Engineer: The target is a bacterial GIY-YIG nuclease family protein, possibly one domain of it: MKRPVIYILSNERNTVLYIGVTSNLIQRVYQHKHKTIRGFSAKYNLTKLVYFETFDDMDNAITREKRLKQWHRRWQERLIGEMNPDWRDLYFDII

The starting binder is an antibody Fv: VH: QITLKESGPTLVKPTQTLTLTCTFSGFSFSTGFVAISWIRQPPGKALEWLASIDPDGFTSNNPSLKSRLTVTKDTSKNQVVLTMTNMDPVDTATYYCARTDLKSASHDAFDVWGQGTLVTVSS VL: DIQMTQSPSSLSTSVGDRVTITCRASQGIPSALAWYQQKPGKAPKLLIYAASSLQSGVASRFSGSGSGTDFTFTISSLQPEDVATYFCQQYISIQPTFGQGTKLEIK

Co-folded model of the target and the binder:
Amino acid sequence: MKRPVIYILSNERNTVLYIGVTSNLIQRVYQHKHKTIRGFSAKYNLTKLVYFETFDDMDNAITREKRLKQWHRRWQERLIGEMNPDWRDLYFDII
Amino acid sequence: QITLKESGPTLVKPTQTLTLTCTFSGFSFSTGFVAISWIRQPPGKALEWLASIDPDGFTSNNPSLKSRLTVTKDTSKNQVVLTMTNMDPVDTATYYCARTDLKSASHDAFDVWGQGTLVTVSS
Amino acid sequence: DIQMTQSPSSLSTSVGDRVTITCRASQGIPSALAWYQQKPGKAPKLLIYAASSLQSGVASRFSGSGSGTDFTFTISSLQPEDVATYFCQQYISIQPTFGQGTKLEIK
């Protein structure tokens, strides 16, 4: 079942973050990992899934994504650390 | 139980500086995903957001007022302080502090408010 | 900034009636909308967030709907204790803005 999801990608060193929203998390992260999406994430090799959060509808997911992008980086890191303290690639947990 | 309470002068003369203190309890400001905001309401008029501050000391100010506003925190005292310079009679309003908890389901909505304090600006 | 316009500015109805208040945003705010109740001399109380989600401890007769720019707040059956001013607020931007309020009275 496909649901709205916000997600955060990082590079290997966890120094650059990308925040996105999708209705198909597995497919979207696969696209990032295989560079079939042009733009910021491809430029900085952002392929590690470090955080995701599911929603009941797309408007709520979009709202969360926009607000989260406005957070200071330190708050984004604390949010990631609560779900994923080891900053593992969560992609292999969801496939 | 989460509480916020505003304190400070209720009467200020034009051109003076207003200093208000928000004292809060029932949650951790230093370890949470919370922000404290100042919001005012002139008699019979809409609420107007003034400023916000987070636990790391990052602030946001209403652009129409930003040169007049300073917000600071004292985490050890559970306090946030608003300073507003050059007060004018049009600044007469009830001043509230309010909380957002970015981890809760309500996100950036103001889930807890202080009781408010009326500040009158007149000669 | 994003302007929030409420309608009506005041409303007088009877106990048991359905009450509807609308709020329009000057630009899209997906579902980043809250509704507050403010009784005379009291602080605002959050009733609804995310356009339609009921805050904990709030009576089920209160509800909200809408997305984008047009939002509706409903009281399904007005009670005497619901006399208050109700207002909306957008929180999609760093600068939150509020509607001017709707004063609700009982005939």

Where does it sit?

Analyst: On the target's helical stretches from D59 to Q70 and R74 to E82, and on W71 and H72 in the loop between them. Antibody residues carry H: for heavy or L: for light, numbered sequentially along each chain; target residues have no prefix. All structures and binding effects here are computed predictions, with no experimental measurement behind them.

Engineer: With the starting design as the current lead, what does H:G32Q in CDR-H1 do?

Analyst: It ranks worse. The glycine only grazes R78, and the mutant has no reliable pose, so its contacts are unknown. The loop may need glycine's small size or backbone freedom.

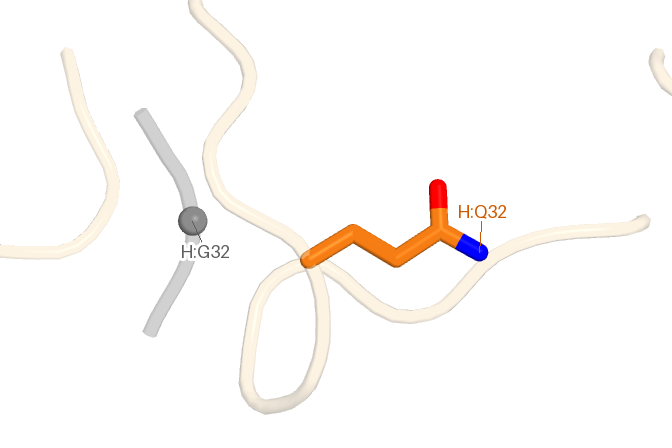
H:G32Q, with no target residue near enough to draw; close-ups show old side chains gray, new ones orange and target residues blue. Each close-up shows one of several predicted models, with close polar atoms joined by dashes; a bond that most other predictions lack is treated as absent in the text.

Engineer: And L:S31D in CDR-L1?

Analyst: That is predicted to destabilize the complex. Serine hydrogen-bonds to N60, while the mutant cannot be placed with confidence. Aspartate adds charge and cannot donate a hydrogen bond as the hydroxyl can, perhaps a poor match near the acidic D59.

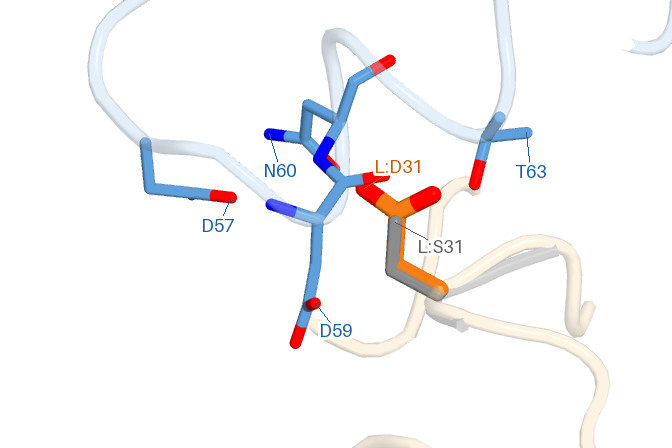
L:S31D overlaid on the lead's pose, with D57, D59, N60 and T63.

Engineer: What about H:F33R in CDR-H1 with H:D108Q in CDR-H3?

Analyst: The pair ranks worse. H:F33 nestles against W71, W75, R78, L79 and E82, and H:D108 forms a salt bridge with R67. No dependable pose emerges. Putting charge into a largely hydrophobic patch could hurt, as could neutralizing the bridge.

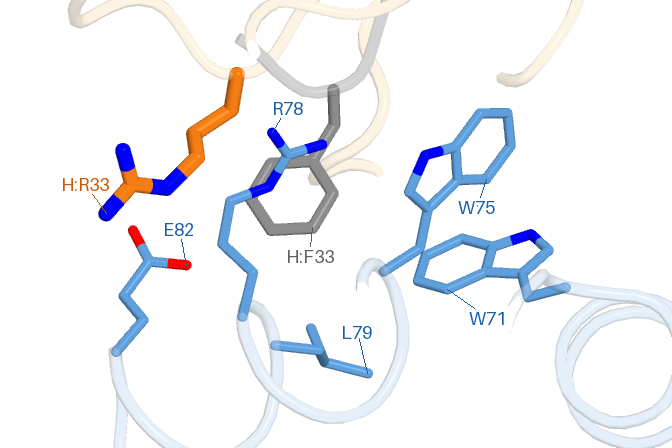
H:F33R among W71, W75, R78, L79 and E82.

Engineer: How does H:F58E in CDR-H2 fare?

Analyst: It ranks below the current lead. The phenylalanine lies against H72. The mutant's geometry is uncertain, but a flexible carboxylate probably replaces that flat packing surface poorly.

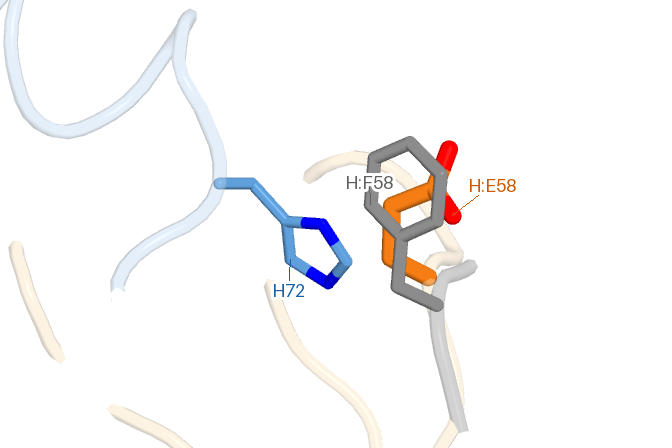
H:F58E beside H72.

Engineer: Suppose H:G32D comes with L:I94Q in CDR-L3?

Analyst: Together they are predicted to destabilize the complex. In the lead, H:G32 skims R78 and L:I94 rests on Q70; the replacements have no trustworthy placement. This fits a preference for glycine at H:32, though the light-chain mutation may contribute.

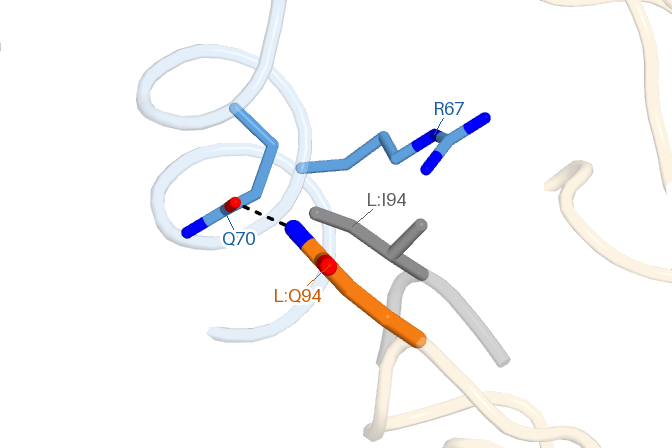
L:I94Q with R67 and Q70.

Engineer: What of H:S30D in CDR-H1 plus H:D54I in CDR-H2?

Analyst: This mutant ranks worse. H:S30 has no lasting target contact, whereas H:D54 sits against W75. A branched hydrocarbon may fit badly where the short polar aspartate sits, but without a clear pose or separate mutants, neither mutation can be blamed.

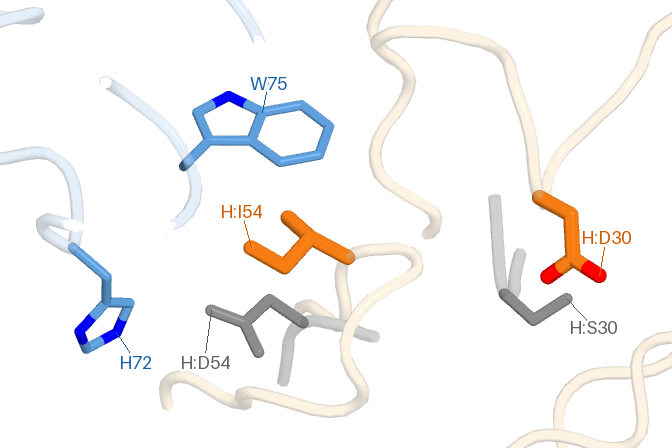
H:D54I and H:S30D, with H72 and W75.

Engineer: And H:V34F in CDR-H1 with H:F58D?

Analyst: The prediction is a less stable complex. H:V34 hardly reaches W75, and H:F58 again loses the ring that meets H72. The mutant's arrangement is unresolved; either that loss or crowding from the larger H:F34 could be responsible.

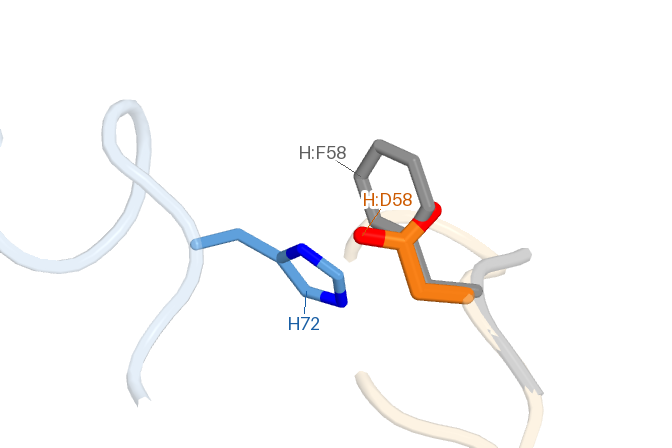
H:F58D superimposed on the lead's pose, beside H72.

Engineer: What happens with H:F33S and, in CDR-L2, L:A50P?

Analyst: They rank worse. Serine is too small to reproduce the phenylalanine's packing around W71, W75 and L79. L:A50 only brushes N60, but proline could distort its loop. With no credible pose, both explanations remain inferences.

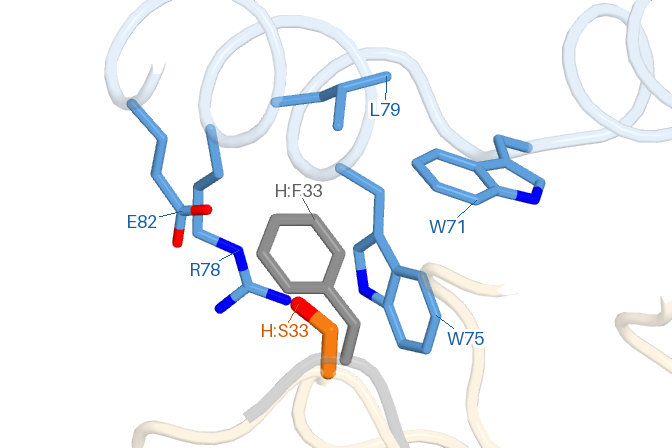
H:F33S overlaid on the lead's pose, with W71, W75, R78, L79 and E82.

Engineer: How about H:V34Y with H:P55V in CDR-H2?

Analyst: That combination is predicted to destabilize the complex. H:P55 leans on W75, which H:V34 scarcely meets, and the new contacts are undetermined. Removing proline may loosen the loop, and tyrosine, like phenylalanine, may be too bulky at H:34.

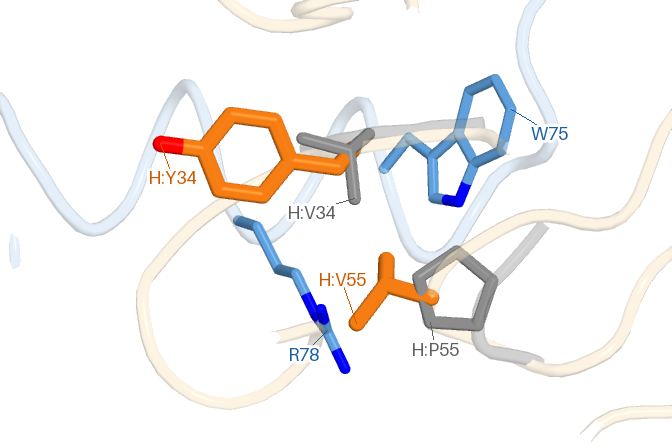
H:P55V and H:V34Y, with W75 and R78.

Engineer: And H:D54I paired with L:I94V?

Analyst: It also ranks worse. The original residues pack against W75 and Q70 respectively, and the mutant has no convincing pose. Both mutants containing H:D54I fall behind, which casts suspicion on it, although shortening L:I94 could also cost packing.

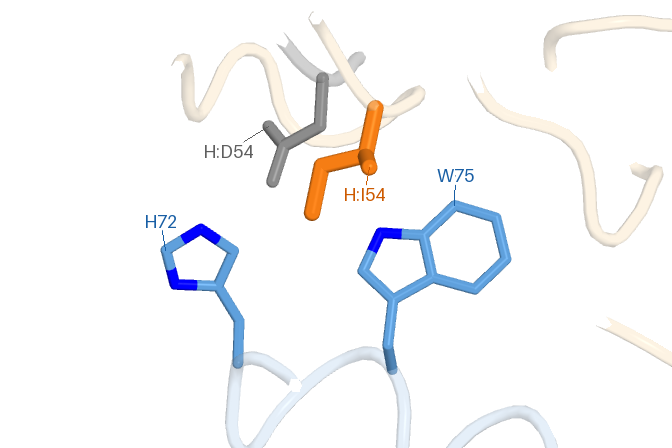
H:D54I near H72 and W75.

Engineer: What does L:A32T in CDR-L1 do alone?

Analyst: It is predicted to destabilize the complex. The alanine's methyl group meets T63. Threonine's position is uncertain, but the space may be too tight for a branched side chain.

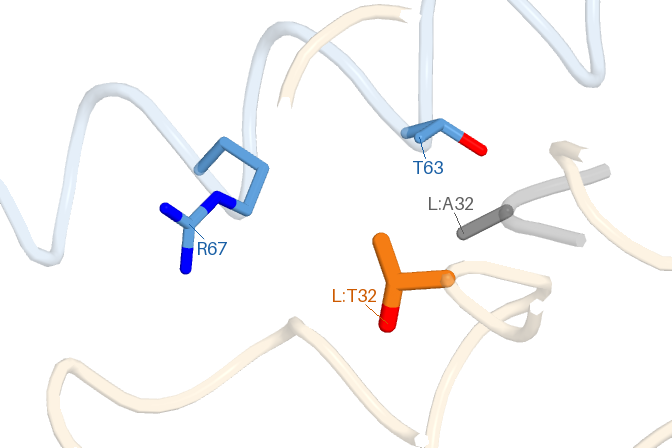
L:A32T with T63 and R67.

Engineer: What about H:F33H with H:D56I in CDR-H2?

Analyst: This ranks worse, so the starting design remains the current lead. H:D56 packs and forms a salt bridge with R74, and hydrogen-bonds to W75; an isoleucine side chain can supply neither polar interaction. Histidine keeps a ring at H:33, though a smaller, more polar one. The mutant cannot be reliably positioned, and either change could matter.

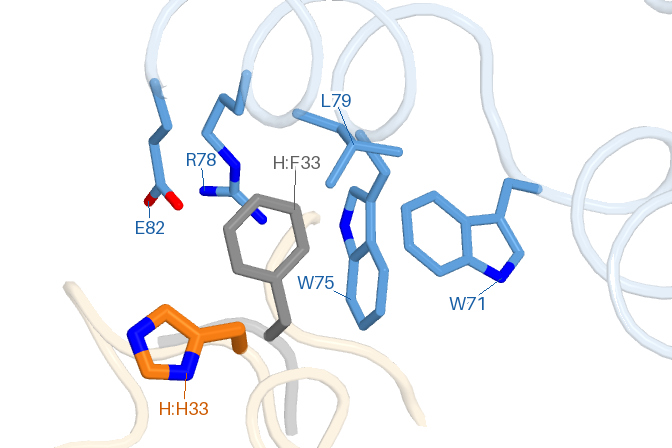
H:F33H laid over the lead's pose, with W71, W75, R78, L79 and E82.

Engineer: And L:I94N?

Analyst: It is predicted to stabilize the complex and becomes the current lead. Isoleucine simply rests against Q70, whereas asparagine hydrogen-bonds to both R67 and Q70. Elsewhere, L:S31 gains a hydrogen bond to the D59 backbone, and the L:I92 backbone gains one to R67. A short amide seems to suit these polar neighbours. Glutamine may be too long, but its pairing with H:G32D leaves that open.

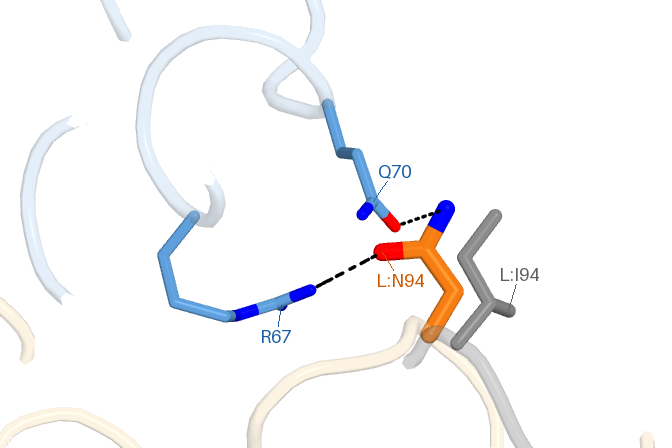
L:I94N with R67 and Q70.

Engineer: On that background, what about H:V34I with H:S104T in CDR-H3?

Analyst: The mutant ranks better, and both mutations carry forward. H:V34 has no steady contact in the preceding lead, and isoleucine just grazes W75. Neither serine nor threonine at H:104 holds a target contact. These contacts do not explain the gain; a subtle effect on loop shape is possible.

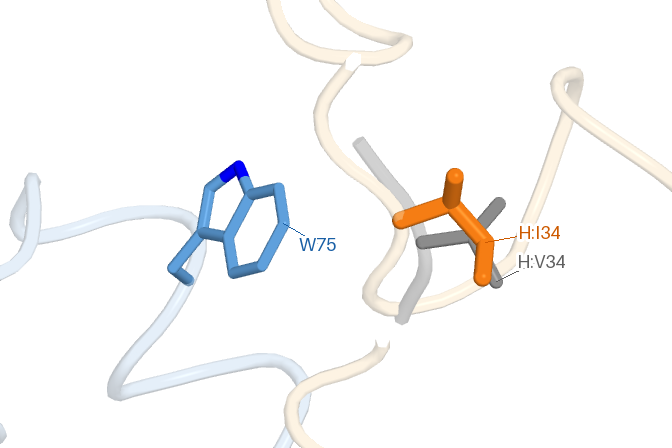
H:V34I near W75.

Engineer: How do H:L102H in CDR-H3 and L:S93N in CDR-L3 fare?

Analyst: They rank far better and join the current lead. Histidine keeps leucine's packing against W71 and W75, and its backbone makes a hydrogen bond to R64, present at the start but absent from the preceding lead. L:N93 retains serine's backbone bond to R67.

Other hydrogen bonds appear, from H:T31 to R78 and from the H:G32 backbone to W75. H:D54 switches its hydrogen bond from W75 to H72, and H:H107 stops packing against R64. A flat ring beside the tryptophans may seat the heavy-chain loops better, but the credit belongs to the pair.

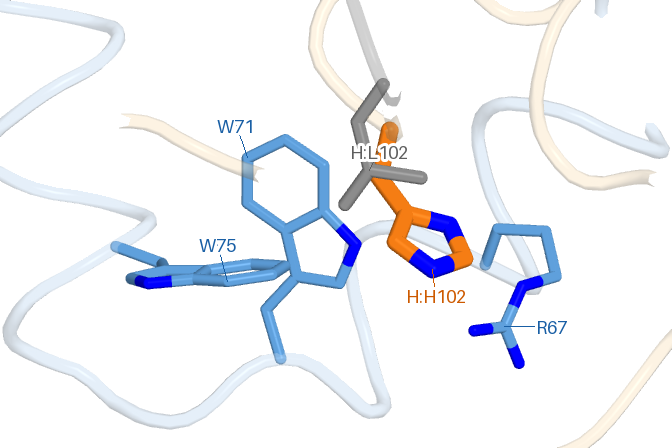
H:L102H with R67, W71 and W75.

Engineer: And H:D108I with L:Y91Q in CDR-L3?

Analyst: That ranks worse, so neither is kept. In the current lead, H:D108 only brushes R67, and the L:Y91 backbone hydrogen-bonds to it. Isoleucine packs against R67, and H:H107 gains packing with R64 and R67. However, L:Q91 hardly touches R67, and the bond from H:T31 to R78 disappears. The added packing apparently fails to repay the lost hydrogen bonds.

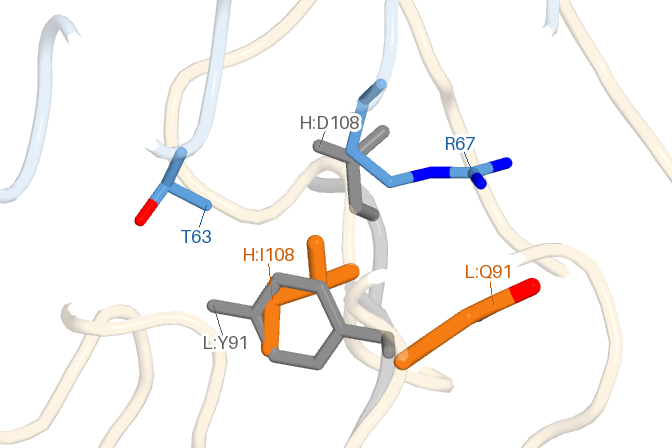
H:D108I and L:Y91Q, with T63 and R67.

Engineer: Which design ranks best overall?

Analyst: The one carrying H:V34I, H:L102H, H:S104T, L:S93N and L:I94N. It ranks far better than the start, and its interface is predicted with confidence.

Its sequence is: VH: QITLKESGPTLVKPTQTLTLTCTFSGFSFSTGFIAISWIRQPPGKALEWLASIDPDGFTSNNPSLKSRLTVTKDTSKNQVVLTMTNMDPVDTATYYCARTDHKTASHDAFDVWGQGTLVTVSS VL: DIQMTQSPSSLSTSVGDRVTITCRASQGIPSALAWYQQKPGKAPKLLIYAASSLQSGVASRFSGSGSGTDFTFTISSLQPEDVATYFCQQYINNQPTFGQGTKLEIK

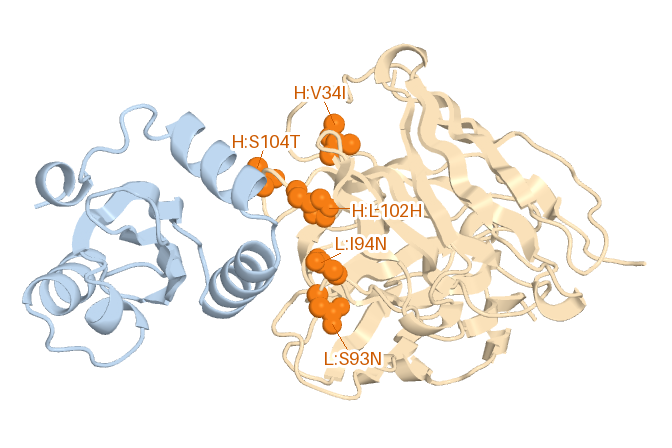
The whole final complex, with the target pale blue, the binder pale orange and side chains differing from the start as orange spheres.

Engineer: What does this target want from a binder?

Analyst: The predictions favor rings against its aromatic patch: H:F33 and H:H102 on W71 and W75, and H:F58 on H72. Around these they favor complementary polar groups, with H:D56 bridging to R74 and R78, H:K103 to E82, and H:D54 and H:T31 hydrogen-bonding to H72 and R78 respectively.

On the light chain, they favor compact, neutral hydrogen-bonding residues: L:S31 by D59, N60 and T63, and L:N94 by R67 and Q70. The backbones of L:Y91 and L:N93 also hold R67, while L:P30 and L:I92 pack along the helix.

They disfavor acid at L:31 or H:58, and enlarging H:G32 or L:A32. Less certainly, because the evidence comes from paired mutations, they disfavor polar replacements for H:F33, aromatics at H:34, and isoleucine in place of H:D54, H:D56 or H:D108.